A tryptophan, with its broad indole ring and a ring NH that can donate a hydrogen bond, sits on a beta strand of the target, a GNAT family N-acetyltransferase from Pseudomonadota. The binder is a helical miniprotein of 67 residues. All structures and binding effects here come from computation, and none from experiment.

Target sequence: MHEFNENATGYHDGESFAATEKDSHGVVVAGISGYTWGGCCYITYLWVHEHRRGTGVGTALVKLSEDHARSRGCSVAMVASHSFQAPAFYERLGYQRVAEVRNHPVGHSNIVFSKALGDNGT

Starting binder sequence: MTLKEQIYELIKQMKEAVKDNPKAKKEFEEQAEVYEAAIKDPGFTEFAAIELIIILRSLLRQYKKQQ

The predicted pose of the binder on its target:
């Protein structure tokens, strides 16, 4: 395997991030993880415990990740979401659909979203 | 090996890989907290497990190439 992106772009600043939400007993009930590279934030994993879905905790984690990405100098955030994983969630947070991979899996789509995080000439 | 066992093995391998790099160790431990909690969720699906395996394999490959 090659580090193709670094060779193609000259960026070598890849860094991961993660954040969790815990209940009053310290049990993790939601989490987000991703990666920043070249002024971009990639949300790679968002999980909310089934009993906490619809409570706004996922929104809070995405907003926290966006603020963290801004602190690292990122100007754009990206995420892929399957059509069965409620892509309207990201649209409500100001993400725009930029690509769709149809039939992945068959009968469903993998939708790529992006959101501008700053006003500095995206 | 079950999908969950593969995830735990990959987490173990990554923890071993980063153990002598304090920054990478802290960063991965924070990520692993998310993954380990997700595995325990009764709603954790086989699809989510496969996605997590792909994520972990990519992280491990990327980290080892940087060393």
């Amino acid at each position: 395997m090659h580090e193709f992106n670094e060779n193609a772009t000259g960026y070598h600043d890849g860094e991961s991030f993660a954040a969790t939400e815990k209940d009053s007993h310290g049990v993790v009930v939601a989490g987000i993880s991703g990666y920043t590279w070249g002024g971009c934030c990639y949300i790679t994993y968002l999980w909310v415990h089934e009993h906490r879905r619809g409570t706004g905790v996922g929104t809070a984690l995405v907003k926290l990740s966006e603020d963290h990405a801004r602190s690292r100098g990122c100007s754009v955030a990206m995420v892929a979401s399957h059509s069965f994983q409620a892509p309207a969630f990201y649209e409500r947070l100001g993400y725009q659909r930029v690509a769709e991979v149809r039939n992945h899996p068959v009968g469903h789509s993998n939708i790529v979203f992006s959101k501008a995080l700053g006003d500095n000439g995206t | 090996m079950t999908l969950k066992e593969q995830i735990y093995e990959l987490i173990k391998q990554m923890k071993e890989a980063v153990k002598d790099n304090p920054k990478a160790k802290k960063e991965f431990e924070e990520q692993a907290e998310v993954y380990e909690a997700a595995i325990k969720d009764p709603g954790f699906t086989e699809f989510a497990a496969i996605e997590l395996i792909i994520i972990l394999r990519s992280l491990l490959r990327q980290y080892k190439k940087q060393q």

The starting design cannot be placed on the target with confidence. Each variant is made from the best design so far and compared with it.

The first variant, F47N/I50K, is expected to be a stronger binder. Both changes put polar residues in place of hydrophobic ones on the binder's third helix, and a definite pose emerges. Asn47 rests against the target's Phe84, while Lys50 has no lasting contact. Shedding hydrophobic surface may favor a single orientation, though neither change can be credited alone. Both are carried forward.

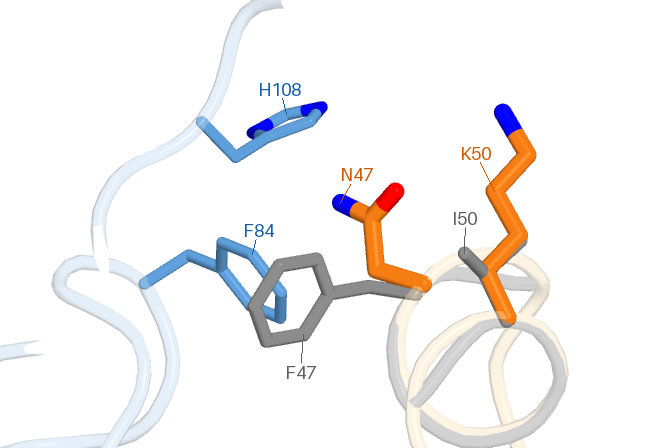
F47N/I50K near target Phe84 and His108, with the old binder laid onto the new pose, old side chains in gray, new ones in orange and target residues in blue. In every panel, a dashed line is a polar contact in that particular model; the description keeps to bonds found in a majority of the models.

With Q31L/I54L, the modelled interaction gets much weaker, and the pose becomes uncertain. Before the changes, Gln31 on the binder's second helix grazes the target's strands around Ser16 and Ser33, and Ile54 on the third lies against target His104. Leucine removes the amide from one position and alters the branching at the other; either could be responsible.

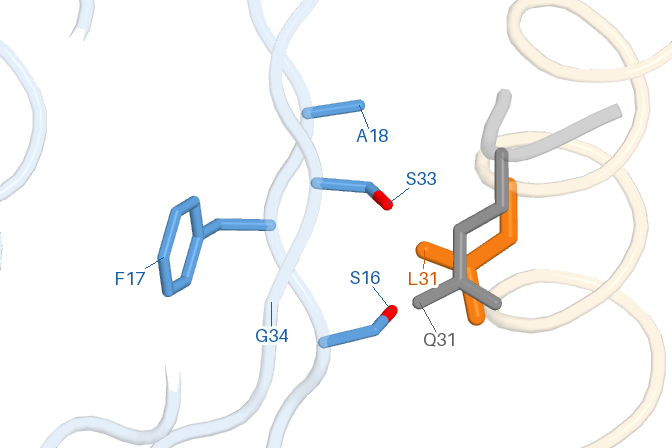
Q31L beside target Ser16, Phe17, Ala18, Ser33 and Gly34.

A37L/D41A is expected to hurt badly, leaving no reliable placement. The binder's Ala37 fits against target Val28 and Trp47, where leucine may be too large. Asp41, in the binder's following loop, hydrogen-bonds to target Trp47 and the backbone of Glu50, touches His49 and forms a salt bridge with Arg53. Alanine can make none of these polar links, although it does remove a negative charge near Glu50.

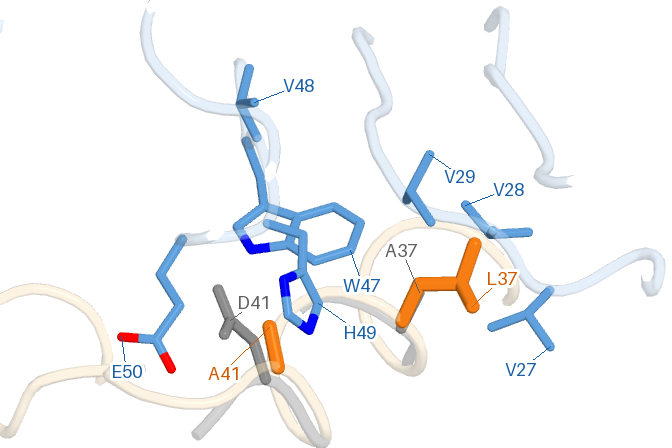
A37L/D41A laid onto the earlier design's pose, near target Val28, Trp47, His49 and Glu50.

A38S is expected to give a much stronger binder. On the binder's second helix, Ala38 nestles against target Tyr45 and Trp47. Serine keeps both contacts and adds a hydrogen bond to Tyr45. This change stands alone, so the gain belongs to it, most likely because a hydroxyl adds a polar link with very little bulk. Ser38 joins the best design so far.

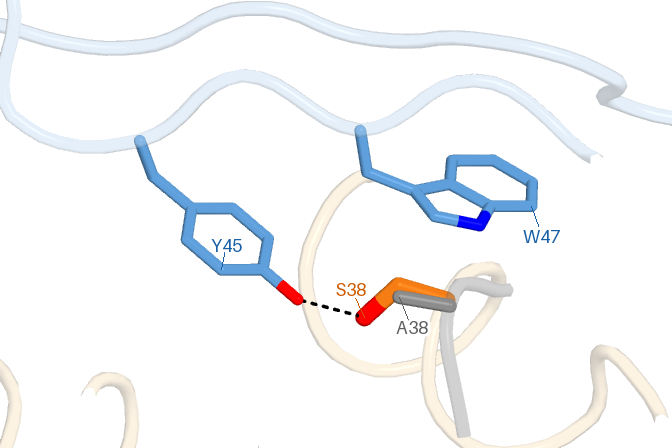
A38S with target Tyr45 and Trp47.

Next comes E33K/A37R, and the modelled interaction weakens sharply. The binder's Glu33 had rested on target Thr20 and formed a salt bridge with Lys22; lysine would set like charges together. Arginine at binder position 37 brings a long, charged chain to the spot that alanine fills beside target Val28 and Trp47. Either might explain why the complex no longer has a dependable pose.

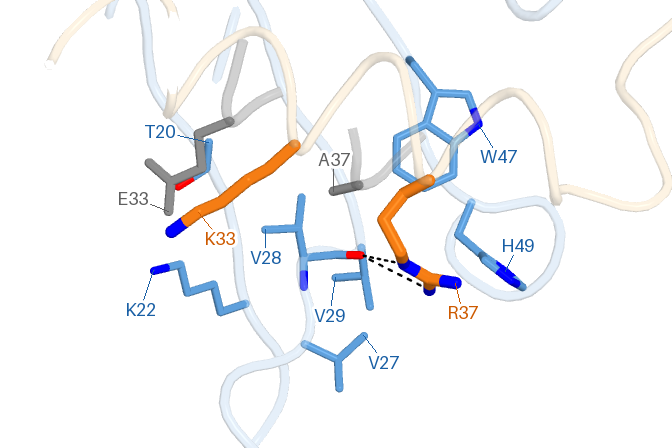
E33K/A37R near target Thr20, Lys22, Val28 and Trp47.

The single change E27L is expected to hurt a great deal. Glu27, on the binder's second helix, only brushes target Tyr11 and Ser16, whereas leucine sits more firmly against Ser16. Closer contact therefore does not account for the result. This edge of the site may prefer a polar side chain that can face water or accept a hydrogen bond.

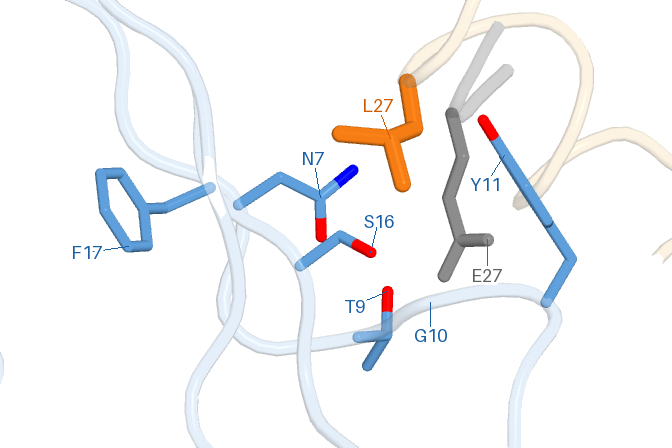
E27L near target Tyr11, Ser16 and Phe17.

L52Q/I54G is expected to be a far weaker binder. On the binder's third helix, Gln52 trades leucine's nonpolar contact with target Tyr45 for a hydrogen bond to it. Gly54 gives up isoleucine's contact, now with target Pro105, and binder Ile55 also loses touch with Tyr45. The new bond apparently cannot offset the lost packing, and glycine may loosen the helix as well.

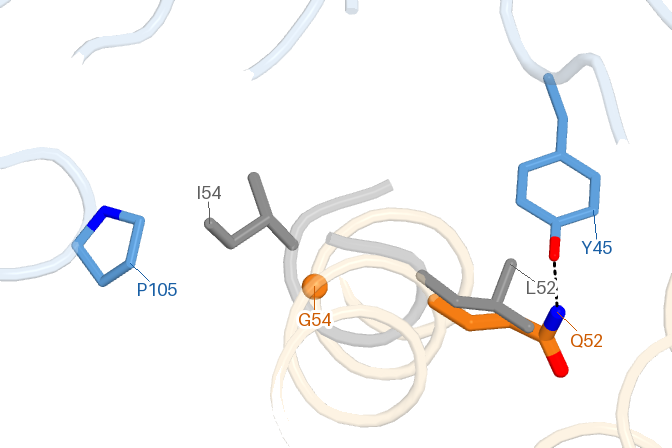
L52Q/I54G with target Tyr45 and Pro105.

For E30M/N47Q, the modelled interaction gets weaker. Methionine on the binder's second helix covers target Ala18 and Ala19, where glutamate just skims Ala18. Binder Gln47 leaves target Phe84 and hydrogen-bonds to His108. Elsewhere, the salt bridge from binder Asp41 to target Arg53 disappears. Contacts are both gained and lost, and they do not single out a cause.

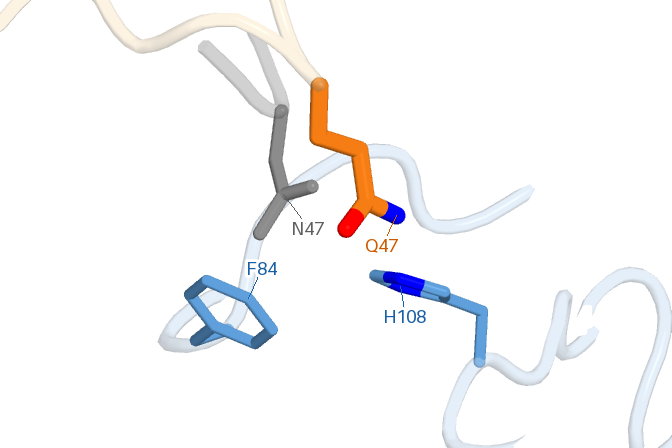
N47Q with target Phe84 and His108.

E33Q/E51D is expected to make little difference. Binder Gln33 stays against target Thr20 but loses the salt bridge with Lys22. On the third helix, the shorter Asp51 touches target His82 instead of hydrogen-bonding to Gln85, and binder Asn47 parts from Phe84. Unless the effects cancel, these lost links are dispensable. Neither change is kept.

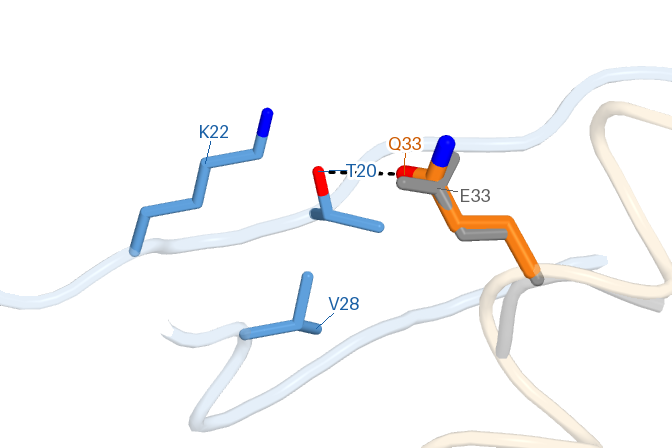
E33Q near target Thr20, Lys22 and Val28.

E33F/N47L is expected to hurt severely. The binder's Phe33 lies against target Thr20 and Val28 without the bridge to Lys22, and Leu47 touches target Phe84 just as asparagine does. Since the previous variant tolerates losing that bridge, the trouble more plausibly lies in putting hydrophobic groups at one or both of these polar positions.

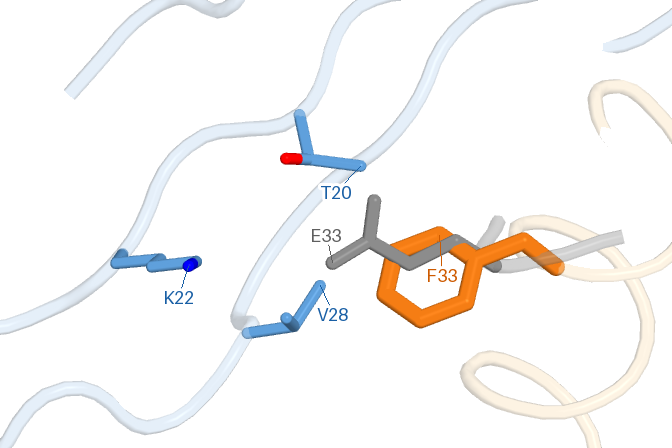
E33F near target Thr20, Lys22 and Val28.

Q31N/E33L is expected to make a much weaker binder. The shorter Asn31 settles against target Ser33, replacing glutamine's light touch across Ser16, Ala18, Ser33 and Gly34. Binder Leu33 holds on to neither Thr20 nor Lys22 of the target. This fits a preference for a long polar side chain at position 33, though the change at 31 may contribute.

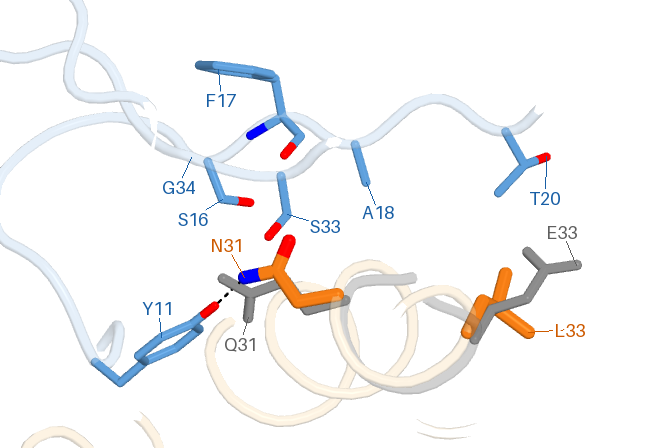
Q31N/E33L near target Ser16, Ala18, Thr20, Ser33 and Gly34.

With N47Y, the modelled interaction stays about the same. The binder's tyrosine leaves target Phe84 and only just reaches Pro105, and the bridge between binder Asp41 and target Arg53 is lost. Neither lost contact seems essential, and position 47 can evidently accommodate a large ring. Asn47 remains.

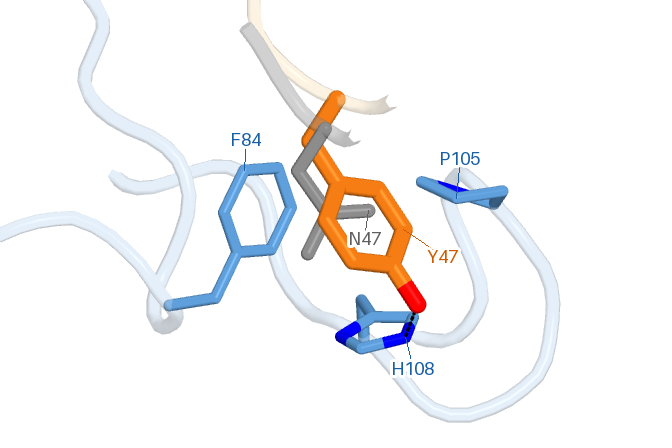
N47Y near target Phe84, Pro105 and His108.

P42H/L52W is expected to hurt heavily, and the binder's position becomes doubtful. Its Pro42 lies at the fringe of target His49 and Glu50 and may stiffen the loop that carries Asp41. Its Leu52 meets target Tyr45, where tryptophan may not fit. A slacker loop, crowding or both could be the cause.

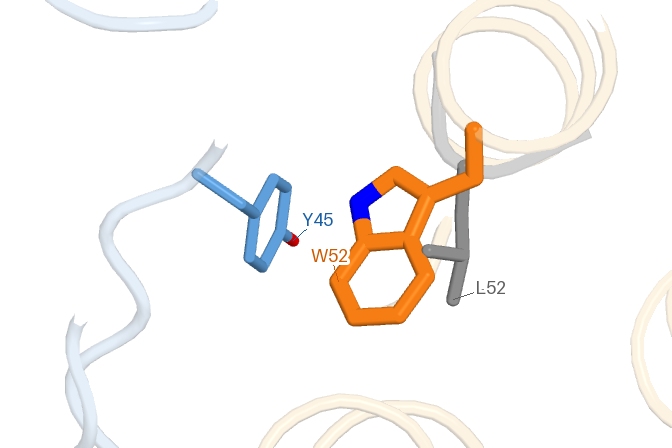
L52W with target Tyr45.

E30A/E51Q is expected to help. Binder Ala30 grazes target Ala18 as glutamate did, while Gln51 hydrogen-bonds to target His82 in place of Gln85. Elsewhere, binder Glu27 gains a hydrogen bond to target Ser16, and binder Ile55 reaches target Thr44. Removing two negative charges may let the helices settle more closely, but the contributions cannot be separated. Both changes enter the best design so far.

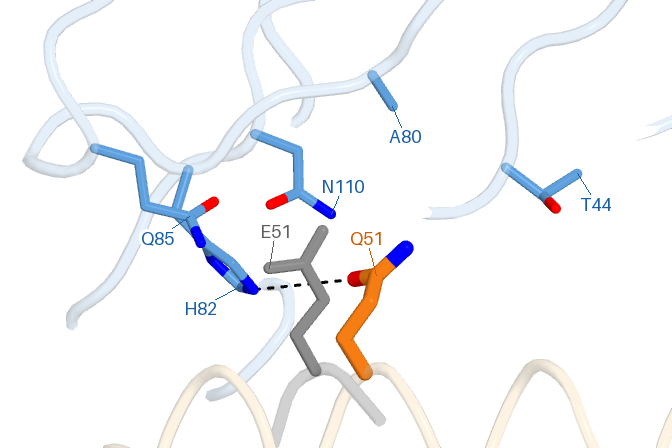
E51Q near target Thr44, His82 and Gln85.

Y8I is expected to leave binding essentially unchanged. Position 8 is on the binder's first helix, and neither side chain has a persistent contact with the target. The hydrogen bond from binder Glu27 to target Ser16 drops out, which suggests that this bond contributes little by itself. Tyr8 stays.

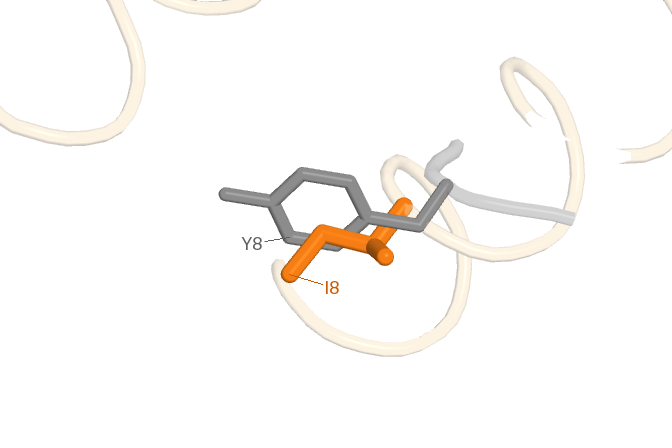
Y8I, with no target residue close enough to be drawn.

Under K23N/A37N, the modelled interaction gets weaker. Position 23 on the binder's second helix stays clear of the target, and Asn37 keeps alanine's contacts with target Val28 and Trp47. However, binder Glu33 loses target Lys22 and Val28, and binder Ile55 loses Thr44. The larger residue at 37 may nudge the helix aside, although the change at 23 is not tested separately.

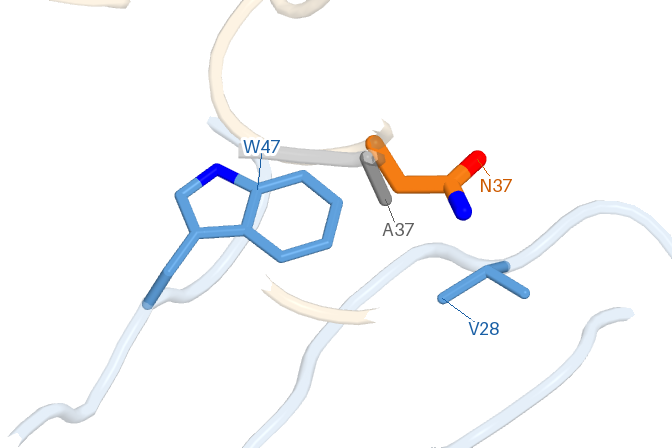
A37N with target Val28 and Trp47.

The best design overall carries E30A/A38S/F47N/I50K/E51Q. It is expected to be a much stronger binder than the starting design, and its interface is predicted with confidence.

Final binder sequence: MTLKEQIYELIKQMKEAVKDNPKAKKEFEAQAEVYEASIKDPGFTENAAKQLIIILRSLLRQYKKQQ

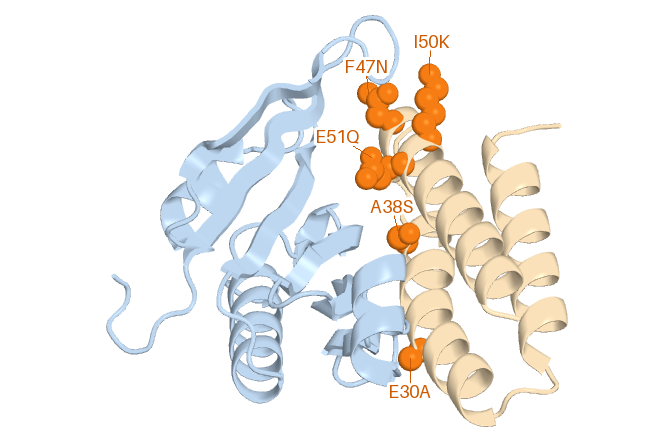
The whole final complex, with the target in pale blue, the binder in pale orange and side chains that differ from the start as orange spheres.

The predictions favor a binder that surrounds the target's Tyr45 and Trp47. Serine at binder position 38, touching both and hydrogen-bonding to Tyr45, is the best-supported choice. Binder Val34, Tyr35, Leu52 and Ile55 supply nonpolar contact around Tyr45, while a small Ala37 and the hydrogen-bonding Asp41 meet Trp47. Around this center, the favored binder residues are polar: Glu27 near target Ser16, glutamate or perhaps glutamine at 33 near Thr20 and Lys22, and Gln51 at His82.

The predictions argue directly against leucine at binder position 27. On the less certain evidence of paired changes, they also discourage hydrophobic or positive residues at 33, larger ones at 37, and the tested replacements of Gln31, Asp41, Pro42, Leu52 and Ile54. What they favor is small side chains close to the aromatic pair, aliphatic packing beside Tyr45 and a polar rim.